# Designing an antibody against a rhodanese domain

A valine on a surface loop is the landmark of this site: a hydrophobic side chain next to an aspartate and a serine, near a helix rich in charged residues. It belongs to a rhodanese domain-containing protein from Alexandrium, and the binder is an antibody Fv. All structures and binding outcomes here are computed, not measured.

The target sequence, possibly one domain of the protein: MVAFQESVKWDDGFEGLFGKEGLVLLDVRNPGEVEEKPHDDSVNVPCKMGDDPSEVMKAAIDDGKIPSDVNAPIIVFCAVGGRSARAVEALRGLGYKQVMNGGGADGVKKAKAAQP

The starting design: VH: DVQLQESGPSLVKPSQTLSLTCSVTGDSITSRLWSWIRKFPGNRLEYMGYVSFYGITKYNPSLKSRISITRDTSKNQYYLDLNSVTTEDTATYYCANYAGPYWGQGTLVTVSA VL: DIVLTQSPATLSVTPGNSVSLSCRASQSVGKMLHWYQQKSHESPRLLIKFVSDSLSGIPSRFSGSGSGTDFTLSINSVETEDFGMYFCQQRALFPHTFGGGTKLEIK

Computed backbone of the complex, before any changes:
């Protein structure tokens, strides 16, 4: 009964970041969502709709969960792309140059598996 | 309350290895990233490198062949080794956490014959 | 390496007056720009992170602004305890680098 969940919001061309050295897959879902539907090789930094995404991203940078190198390639995703769009906008506001919204976790997993 | 303390020799001869210890209390060294930074005479600060909570290191390219940062999680300490020192390595050496609010007191190391 | 140029090198001020300290980066650092104070025989003290975020316990007379390549630390109504060195630091590109510092001294 686990259905594929379509992305609602994403950045066209996010797949172009796969294969880049140092790529970070940033999962901004809540811990319960990650436990129910794990996403391999990702870093979980929960960013709820009620959070200030800039403050969440800054804390993650300080903790070393997100590289402080603004050229680091980052694909941000959540369940359907809404929370990740806010996180992407926050990271771009901090100066990140290669950060893109991958949309939902299922879509990102599918796109990763399609890479050569 | 996180506290850091540098220890080691204050005088090192040219060509020797400078070895310093940072002792951390109030937090586990596996929970943060940790740095070494030095301040030269004349107030120039240089970021030397860091070690991650997984033990992965990153070194300033200007020091890559001479620098080693290691840690001992059982002692809650991390270390700086700087090989083949010259008088230009005379500086105050600080340990600090990666994000910067916690710094040791600093230790002056003089490199002299 | 990203070069941070601080100006002026020395700033003489009478307590009670306000000052601004400049930090310019050789290329964009986004908002990955932080400010430290260092008094004689003390460790650097982080005042402001991410351009404008004050740390707990930092007096409200300190504030930061800017983005990209041009950054300012402002001190409203300088107090005698504020005299010392001020450094900017970027963490946008490794190696992280510091500016050359501004010495704030009594006029």
């Amino acid at each position: 009964m686990v259905a594929f969940q379509e992305s609602v919001k994403w950045d066209d061309g996010f797949e172009g970041l796969f294969g880049k050295e140092g790529l970070v897959l940033l999962d901004v879902r809540n811990p319960g969502e990650v436990e129910e539907k794990p996403h391999d090789d990702s870093v979980n930094v929960p960013c709820k709709m009620g959070d200030d995404p800039s403050e969440v991203m800054k804390a993650a940078i300080d903790d070393g969960k997100i590289p402080s190198d603004v050229n680091a390639p980052i694909i941000v995703f959540c369940a359907v792309g809404g929370r990740s769009a806010r996180a992407v906008e926050a990271l771009r506001g901090l100066g990140y140059k290669q950060v893109m919204n991958g949309g939902g976790a299922d879509g990102v997993k599918k796109a990763k598996a399609a890479q050569p | 309350d996180v506290q850091l303390q540098e220890s080691g020799p204050s005088l090192v001869k040219p060509s020797q290895t400078l070895s310093l210890t940072c002792s951390v209390t109030g937090d586990s060294i596996t929970s943060r990233l940790w740095s070494w930074i030095r301040k030269f005479p004349g107030n120039r600060l240089e970021y030397m490198g860091y070690v991650s909570f997984y033990g992965i290191t990153k070194y300033n390219p200007s020091l890559k062949s001479r620098i080693s940062i290691t840690r001992d999680t059982s002692k809650n300490q991390y270390y700086l080794d700087l090989n083949s020192v010259t008088t230009e390595d005379t500086a105050t050496y600080y340990c600090a956490n990666y994000a910067g609010p916690y710094w040791g007191q600093g230790t002056l190391v003089t490199v002299s014959a | 390496d990203i070069v941070l140029t601080q100006s002026p090198a020395t700033l003489s001020v009478t307590p009670g007056n306000s000052v601004s300290l400049s930090c310019r980066a050789s290329q964009s650092v986004g908002k990955m720009l932080h400010w430290y104070q260092q008094k004689s025989h003390e460790s650097p003290r982080l005042l402001i992170k991410f351009v404008s975020d004050s740390l707990s316990g930092i007096p409200s007379r300190f504030s930061g602004s800017g983005s990209g390549t041009d950054f300012t630390l402002s001190i409203n109504s300088v107090e005698t305890e504020d005299f010392g060195m001020y450094f900017c630091q970027q963490r946008a590109l490794f190696p992280h680098t510091f500016g050359g510092g501004t010495k704030l001294e009594i006029k």

The prefixes H: and L: mark the antibody's heavy and light chains, and residues without a prefix are the target's. Numbering runs sequentially along each chain rather than following an antibody scheme.

At the start, the light chain makes most of the contacts. Along the charged helix, L:Lys49 forms a salt bridge with Asp62, L:Asp53 forms one with Lys58, and L:Phe50 lies against Lys58, Ile61 and Asp62. At the loop, L:Arg91 hydrogen-bonds through backbone to Ser68, L:Ala92 pairs its backbone with that of Val70, and L:Met32 rests on Val70 and Tyr96. Nearby, L:Lys31 pairs backbones with Leu94. In the heavy chain, H:Leu33 meets Gly64, H:Tyr98 hydrogen-bonds to Ser68, and H:Ala99 sits against Asp62.

Round 1. Problem: Is L:Phe50Tyr+L:Ala92Tyr a gain, a loss, or a wash? Solution: A large predicted loss against the starting design, which stays. In CDR-L2, L:Tyr50 hydrogen-bonds to Asp62 but gives up the packing on Ile61, while L:Tyr92 in CDR-L3 keeps alanine's contacts with Val70. The antibody shifts, gaining a salt bridge from H:Lys58 to Asp69 but separating L:Lys31 from Leu94. The added bulk may force this move, though neither tyrosine can be blamed alone.

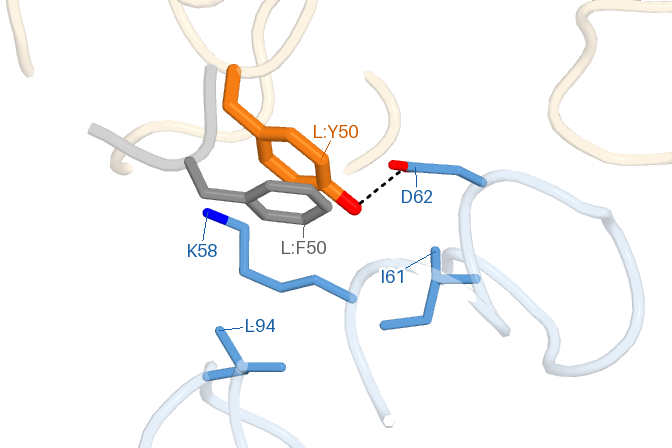
L:Phe50Tyr beside Lys58, Ile61, Asp62 and Leu94, with the old side chain gray, the new one orange and target residues blue. Only one of the repeated predictions is pictured each time, with dashes for its possible hydrogen bonds; the discussion ignores those that don't recur across predictions.

Round 2. Problem: In which direction does L:Lys49Tyr shift affinity for the target? Solution: Downward; predicted affinity drops steeply, and the starting design stays. This framework lysine forms a salt bridge with Asp62, and with tyrosine there the antibody cannot be placed reliably on the target. A neutral ring cannot replace a positive charge facing a carboxylate, so the bridge is probably an anchor.

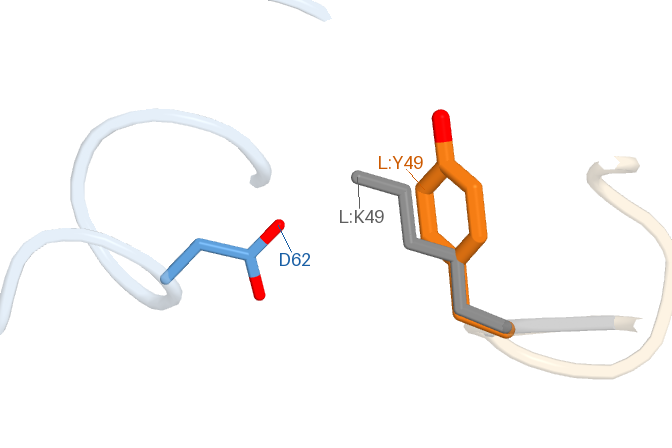
L:Lys49Tyr near Asp62, with the variant laid onto the earlier design's pose.

Round 3. Problem: Should you expect H:Phe53Leu+L:Phe50Leu to leave binding intact, or change it? Solution: Expect a change, much for the worse, so neither substitution is kept. H:Phe53 in CDR-H2 only grazes Asp63, whereas L:Phe50 spreads across Lys58, Ile61 and Asp62. The variant has no dependable binding geometry. Losing the flat light-chain ring seems the likelier cause, but the pair does not isolate it.

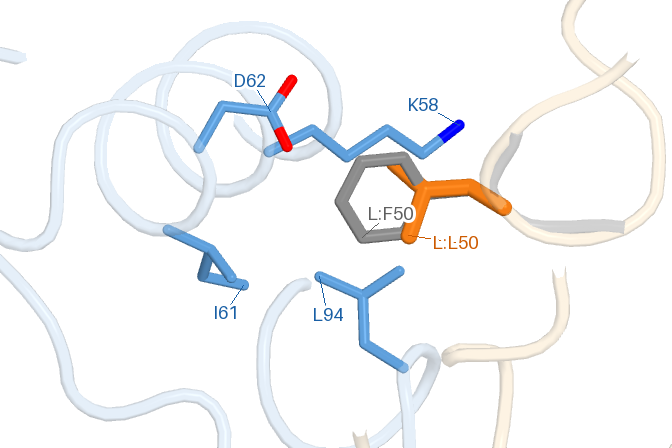
L:Phe50Leu superposed on the earlier pose, with Lys58, Ile61, Asp62 and Leu94.

Round 4. Problem: Is L:Arg91Lys+L:Ala92Gly harmful or helpful? Solution: Helpful, by prediction, and this becomes the best design so far. Both CDR-L3 positions keep their backbone hydrogen bonds, to Ser68 and Val70 respectively. Glycine loses alanine's packing on Val70, while L:Met32 gains contact with Ile61. Smaller residues may let the loop settle more comfortably, although either substitution could be responsible.

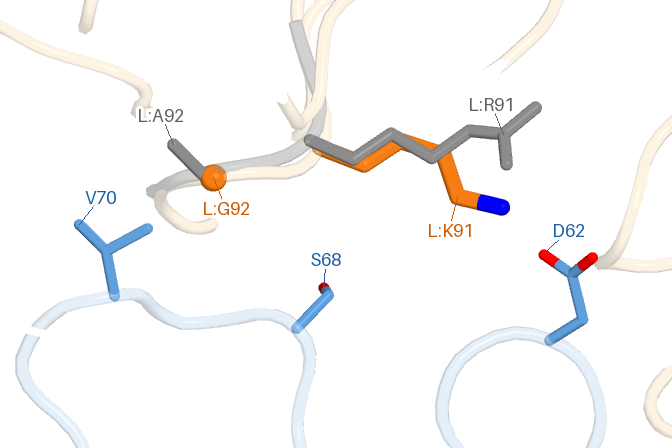
L:Arg91Lys+L:Ala92Gly with Asp62, Ser68 and Val70.

Round 5. Problem: Is the H:Ala99Thr+L:Asp53Glu variant a stronger binder? Solution: No, it is predicted to be far weaker than the best design so far and is set aside. Beforehand, H:Ala99 in CDR-H3 sits against Asp62, and L:Asp53 bridges to Lys58 while lying near the like-charged Glu55. Afterward, no convincing pose emerges. Both side chains grow, so threonine may crowd Asp62, or glutamate may carry its charge to a poorer spot.

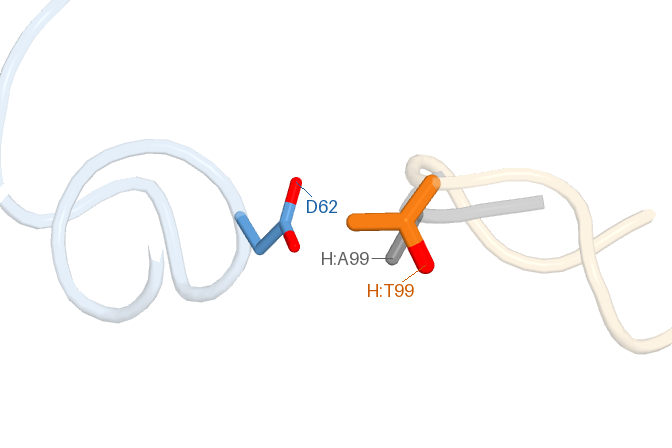
H:Ala99Thr beside Asp62, with the variant placed in the earlier pose.

Round 6. Problem: A quick check on L:Lys91Trp+L:Gly92Glu: gain, loss, or wash? Solution: A heavy loss in the model, so lysine and glycine remain. Their backbone bonds hold CDR-L3 against Ser68 and Val70, but the variant's placement is uncertain. So close an approach plausibly has little room for an indole, and the new carboxylate could be repelled by Asp69.

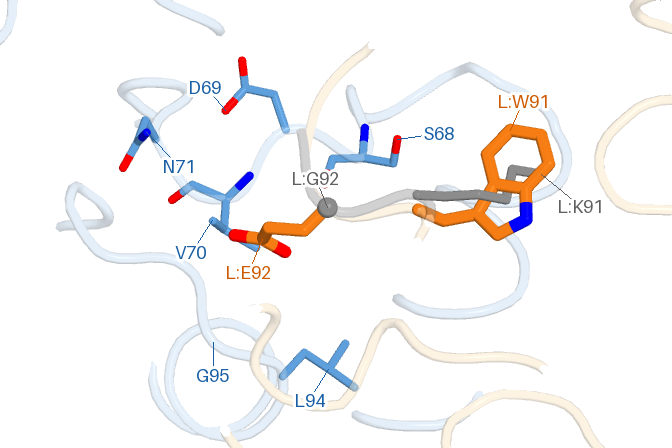
L:Lys91Trp+L:Gly92Glu overlaid on the earlier pose, with Ser68, Asp69, Val70, Asn71, Leu94 and Gly95.

Round 7. Problem: Which way does L:Phe50Trp move affinity? Solution: Neither way; computed affinity is about unchanged, and phenylalanine stays. In the best design so far, the phenyl ring contacts Lys58 and Asp62. The indole contacts Lys58 and Ile61 instead, and L:Met32 loses its own contact with Ile61. This looks like an even trade at a position with room for a larger aromatic face.

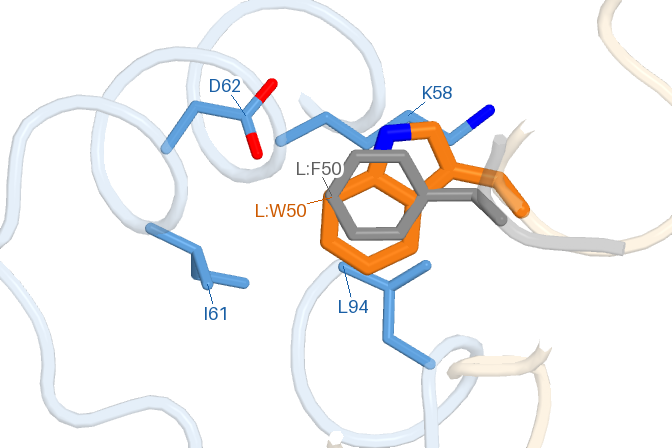
L:Phe50Trp among Lys58, Ile61, Asp62 and Leu94.

Round 8. Problem: Will H:Tyr98Phe+L:Met32Val leave binding intact, or change it? Solution: Change it for the worse, the prediction says, and the pair is dropped. H:Tyr98 only brushes Ile61, Asp62 and Ser68 at this stage, and its replacement packs against Asp62. In CDR-L1, L:Met32 reaches Ile61, Val70 and Tyr96, whereas valine scarcely meets Val70 and Leu94. Valine is probably too short for this hydrophobic patch, though the missing tyrosine hydroxyl may also matter.

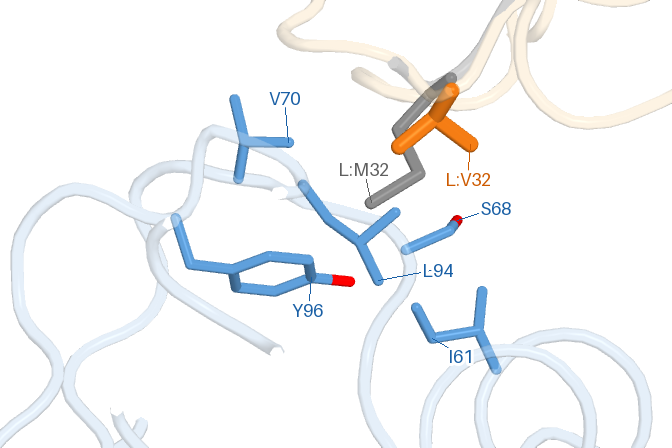
L:Met32Val with Ile61, Ser68, Val70, Leu94 and Tyr96.

Round 9. Problem: Does L:Asp53Lys harm or help? Solution: It does great harm to predicted binding, so aspartate stays. Reversing the charge removes the repulsion with Glu55 but also the salt bridge to Lys58, and the new lysine merely skims Asp62. The pose shifts: CDR-H2 picks up Asp41, Val43 and Lys65, while H:Leu33 leaves Gly64, H:Ala99 leaves Asp62, and L:Lys31 loses its bond to Leu94. Pairing with Lys58 apparently matters more than avoiding Glu55.

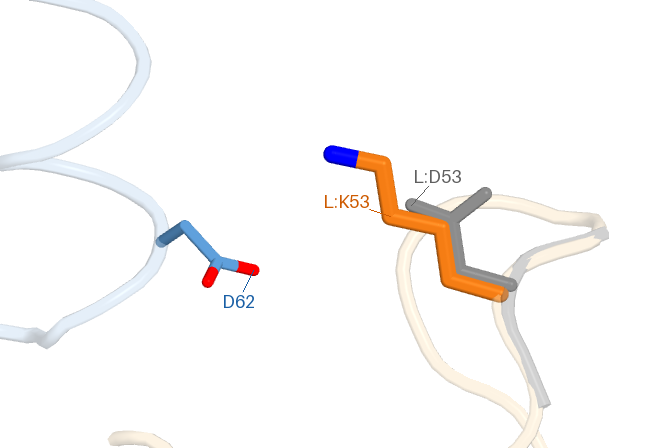
L:Asp53Lys near Asp62, with the old binder laid onto the new pose.

Round 10. Problem: Does L:Ser28Leu+L:Gly30Ser make a stronger binder? Solution: No, a much weaker one as modelled, and it is not carried forward. In CDR-L1, L:Ser28 lightly touches Val70 and Lys97, and L:Gly30 does the same with Val70, Leu94 and Gly95. The variant finds no trustworthy pose, which such faint contacts do not explain. Perhaps the loop needs glycine's backbone freedom, or lacks space for larger side chains.

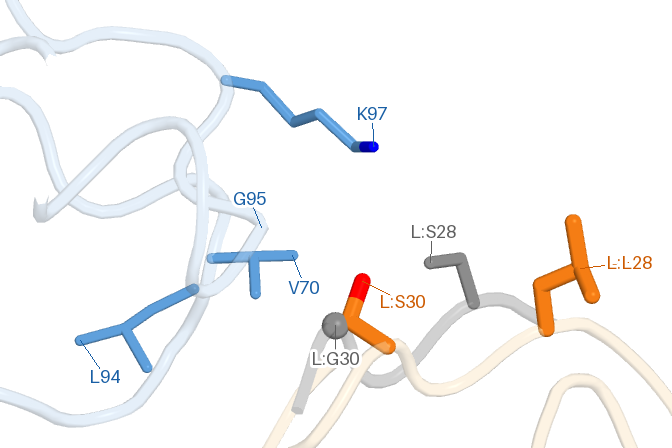
L:Ser28Leu+L:Gly30Ser with Val70, Leu94, Gly95 and Lys97.

Round 11. Problem: Gain, loss, or wash for H:Ala99Pro+L:Leu93Asp? Solution: A large computed loss, leaving the best design so far unchanged. Proline keeps alanine's contact with Asp62. L:Leu93 lies at the fringe of Asp69 and Asn71, and aspartate there puts a negative charge close to Asp69. That repulsion may outweigh new contacts elsewhere with Lys65 and Ser68, although proline could also strain CDR-H3.

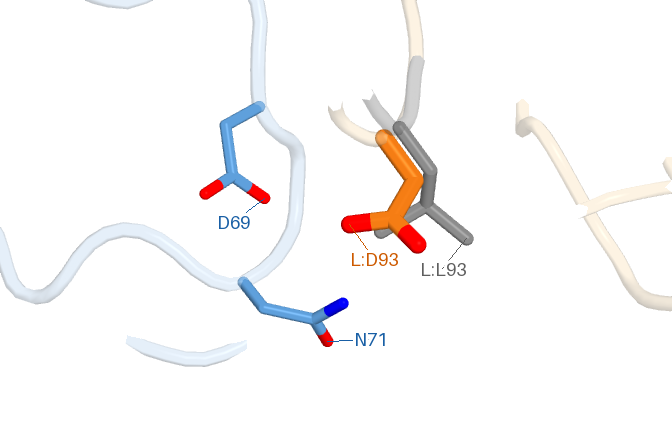
L:Leu93Asp beside Asp69 and Asn71.

Round 12. Problem: In which direction does affinity go with H:Tyr98Asp+L:Gly92Gln? Solution: Sharply downward in the prediction, so both are discarded. H:Tyr98 sits loosely by Ile61, Asp62 and Ser68, and L:Gly92 pairs backbones with Val70. With the substitutions, the model cannot settle on a complex. Aspartate may be repelled by Asp62, and glutamine may crowd the backbone pairing.

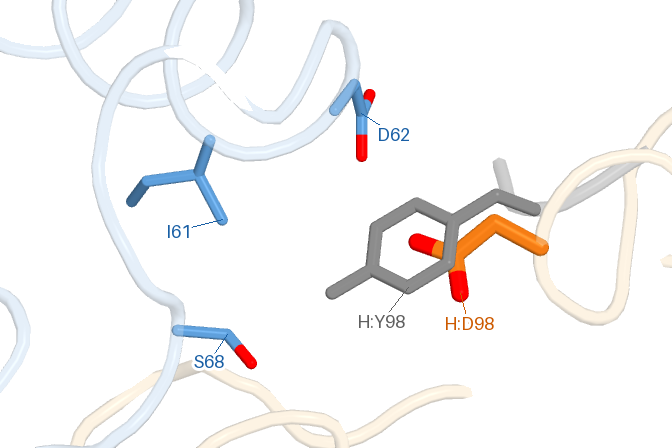
H:Tyr98Asp set onto the earlier pose, with Ile61, Asp62 and Ser68.

Round 13. Problem: Should you expect H:Phe53Asp+L:His96Trp to preserve binding, or alter it? Solution: Expect it to change for the better; the pair joins the best design so far. L:His96 in CDR-L3 hardly reaches Ser68, but tryptophan packs against Ser68 and Asp69, and L:Leu93 now meets Val70. H:Asp53 makes no steady contact, where phenylalanine grazes Asp63. The indole's broader coverage of the loop is the likelier source of the gain, though it is not tested alone.

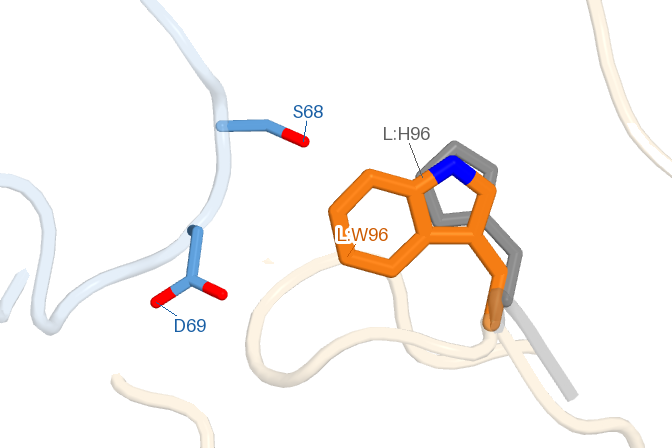
L:His96Trp with Ser68 and Asp69.

Round 14. Problem: Is L:Met32Leu harmful or helpful? Solution: Helpful, according to the model, and the variant becomes the best design so far. Leucine keeps methionine's contacts with Val70 and Tyr96 and adds Ser68. L:Trp96 gains a hydrogen bond to the Ser68 backbone, while H:Tyr98 exchanges a hydrogen bond to Ser68 for packing on Asp62. Leucine is less flexible than methionine and longer than valine, which may give it a snugger fit.

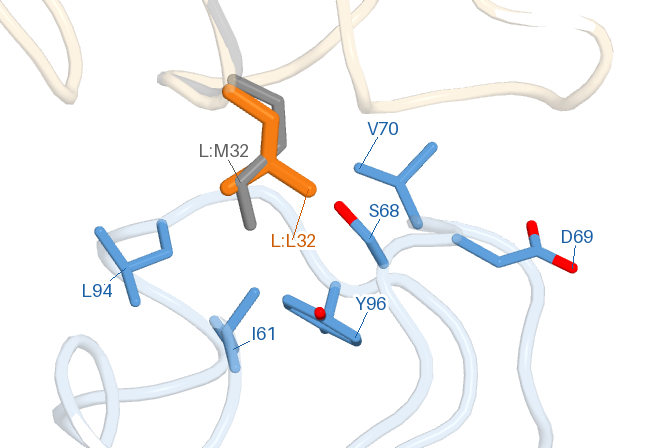
L:Met32Leu among Ile61, Ser68, Asp69, Val70, Leu94 and Tyr96.

Round 15. Problem: Is the H:Tyr98Ser+L:Leu32Phe variant a stronger binder? Solution: No, it is predicted to be weaker and is not kept. Phenylalanine retains leucine's contacts and adds Ile61 and Leu94. However, H:Ser98 has no steady hold on the target, where tyrosine rests on Asp62, and L:Phe50 also loses Asp62. The cost may come from removing the tyrosine or from overfilling the hydrophobic patch.

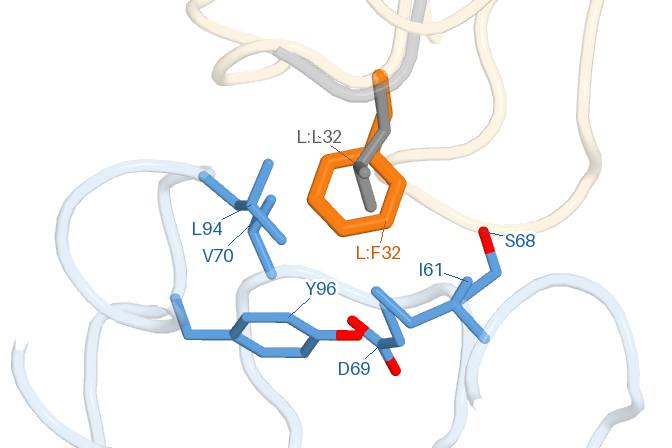
L:Leu32Phe among Ile61, Ser68, Asp69, Val70, Leu94 and Tyr96.

The best design overall comes from round 14 and carries H:Phe53Asp+L:Met32Leu+L:Arg91Lys+L:Ala92Gly+L:His96Trp. It is predicted to bind far better than the starting design, and its interface is modelled with confidence.

Its sequence: VH: DVQLQESGPSLVKPSQTLSLTCSVTGDSITSRLWSWIRKFPGNRLEYMGYVSDYGITKYNPSLKSRISITRDTSKNQYYLDLNSVTTEDTATYYCANYAGPYWGQGTLVTVSA VL: DIVLTQSPATLSVTPGNSVSLSCRASQSVGKLLHWYQQKSHESPRLLIKFVSDSLSGIPSRFSGSGSGTDFTLSINSVETEDFGMYFCQQKGLFPWTFGGGTKLEIK

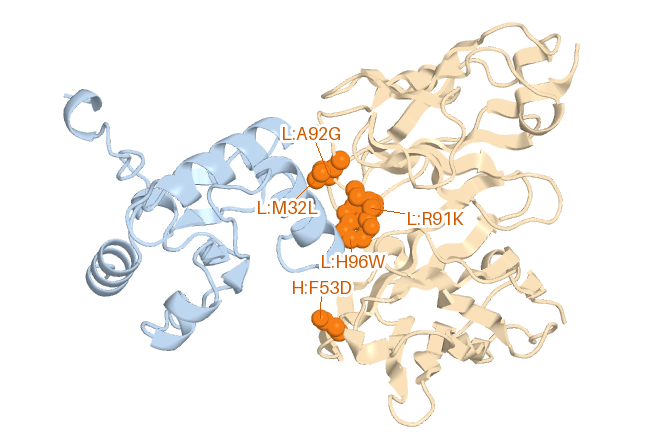
The whole final complex, with the target pale blue, the binder pale orange and side chains that differ from the start as orange spheres.

Along the target's charged helix, the predictions favor complementary charges around an aromatic ring: L:Lys49 for Asp62, L:Asp53 for Lys58, and phenylalanine or tryptophan at L:50. They also favor keeping H:Tyr98 and the small H:Ala99 against Asp62, although these are only ever changed alongside other residues.

Around Ser68 and Val70, they favor backbone hydrogen bonds from L:Lys91 and L:Gly92, a medium-sized hydrophobic leucine at L:32, and a broad tryptophan at L:96, with L:Lys31 holding its backbone pairing to Leu94. The clearest thing to avoid is breaking either salt bridge. On the less direct evidence of paired substitutions, the predictions also disfavor bulk at L:92, larger residues at L:28 and L:30, and new negative charges near Asp62 or Asp69.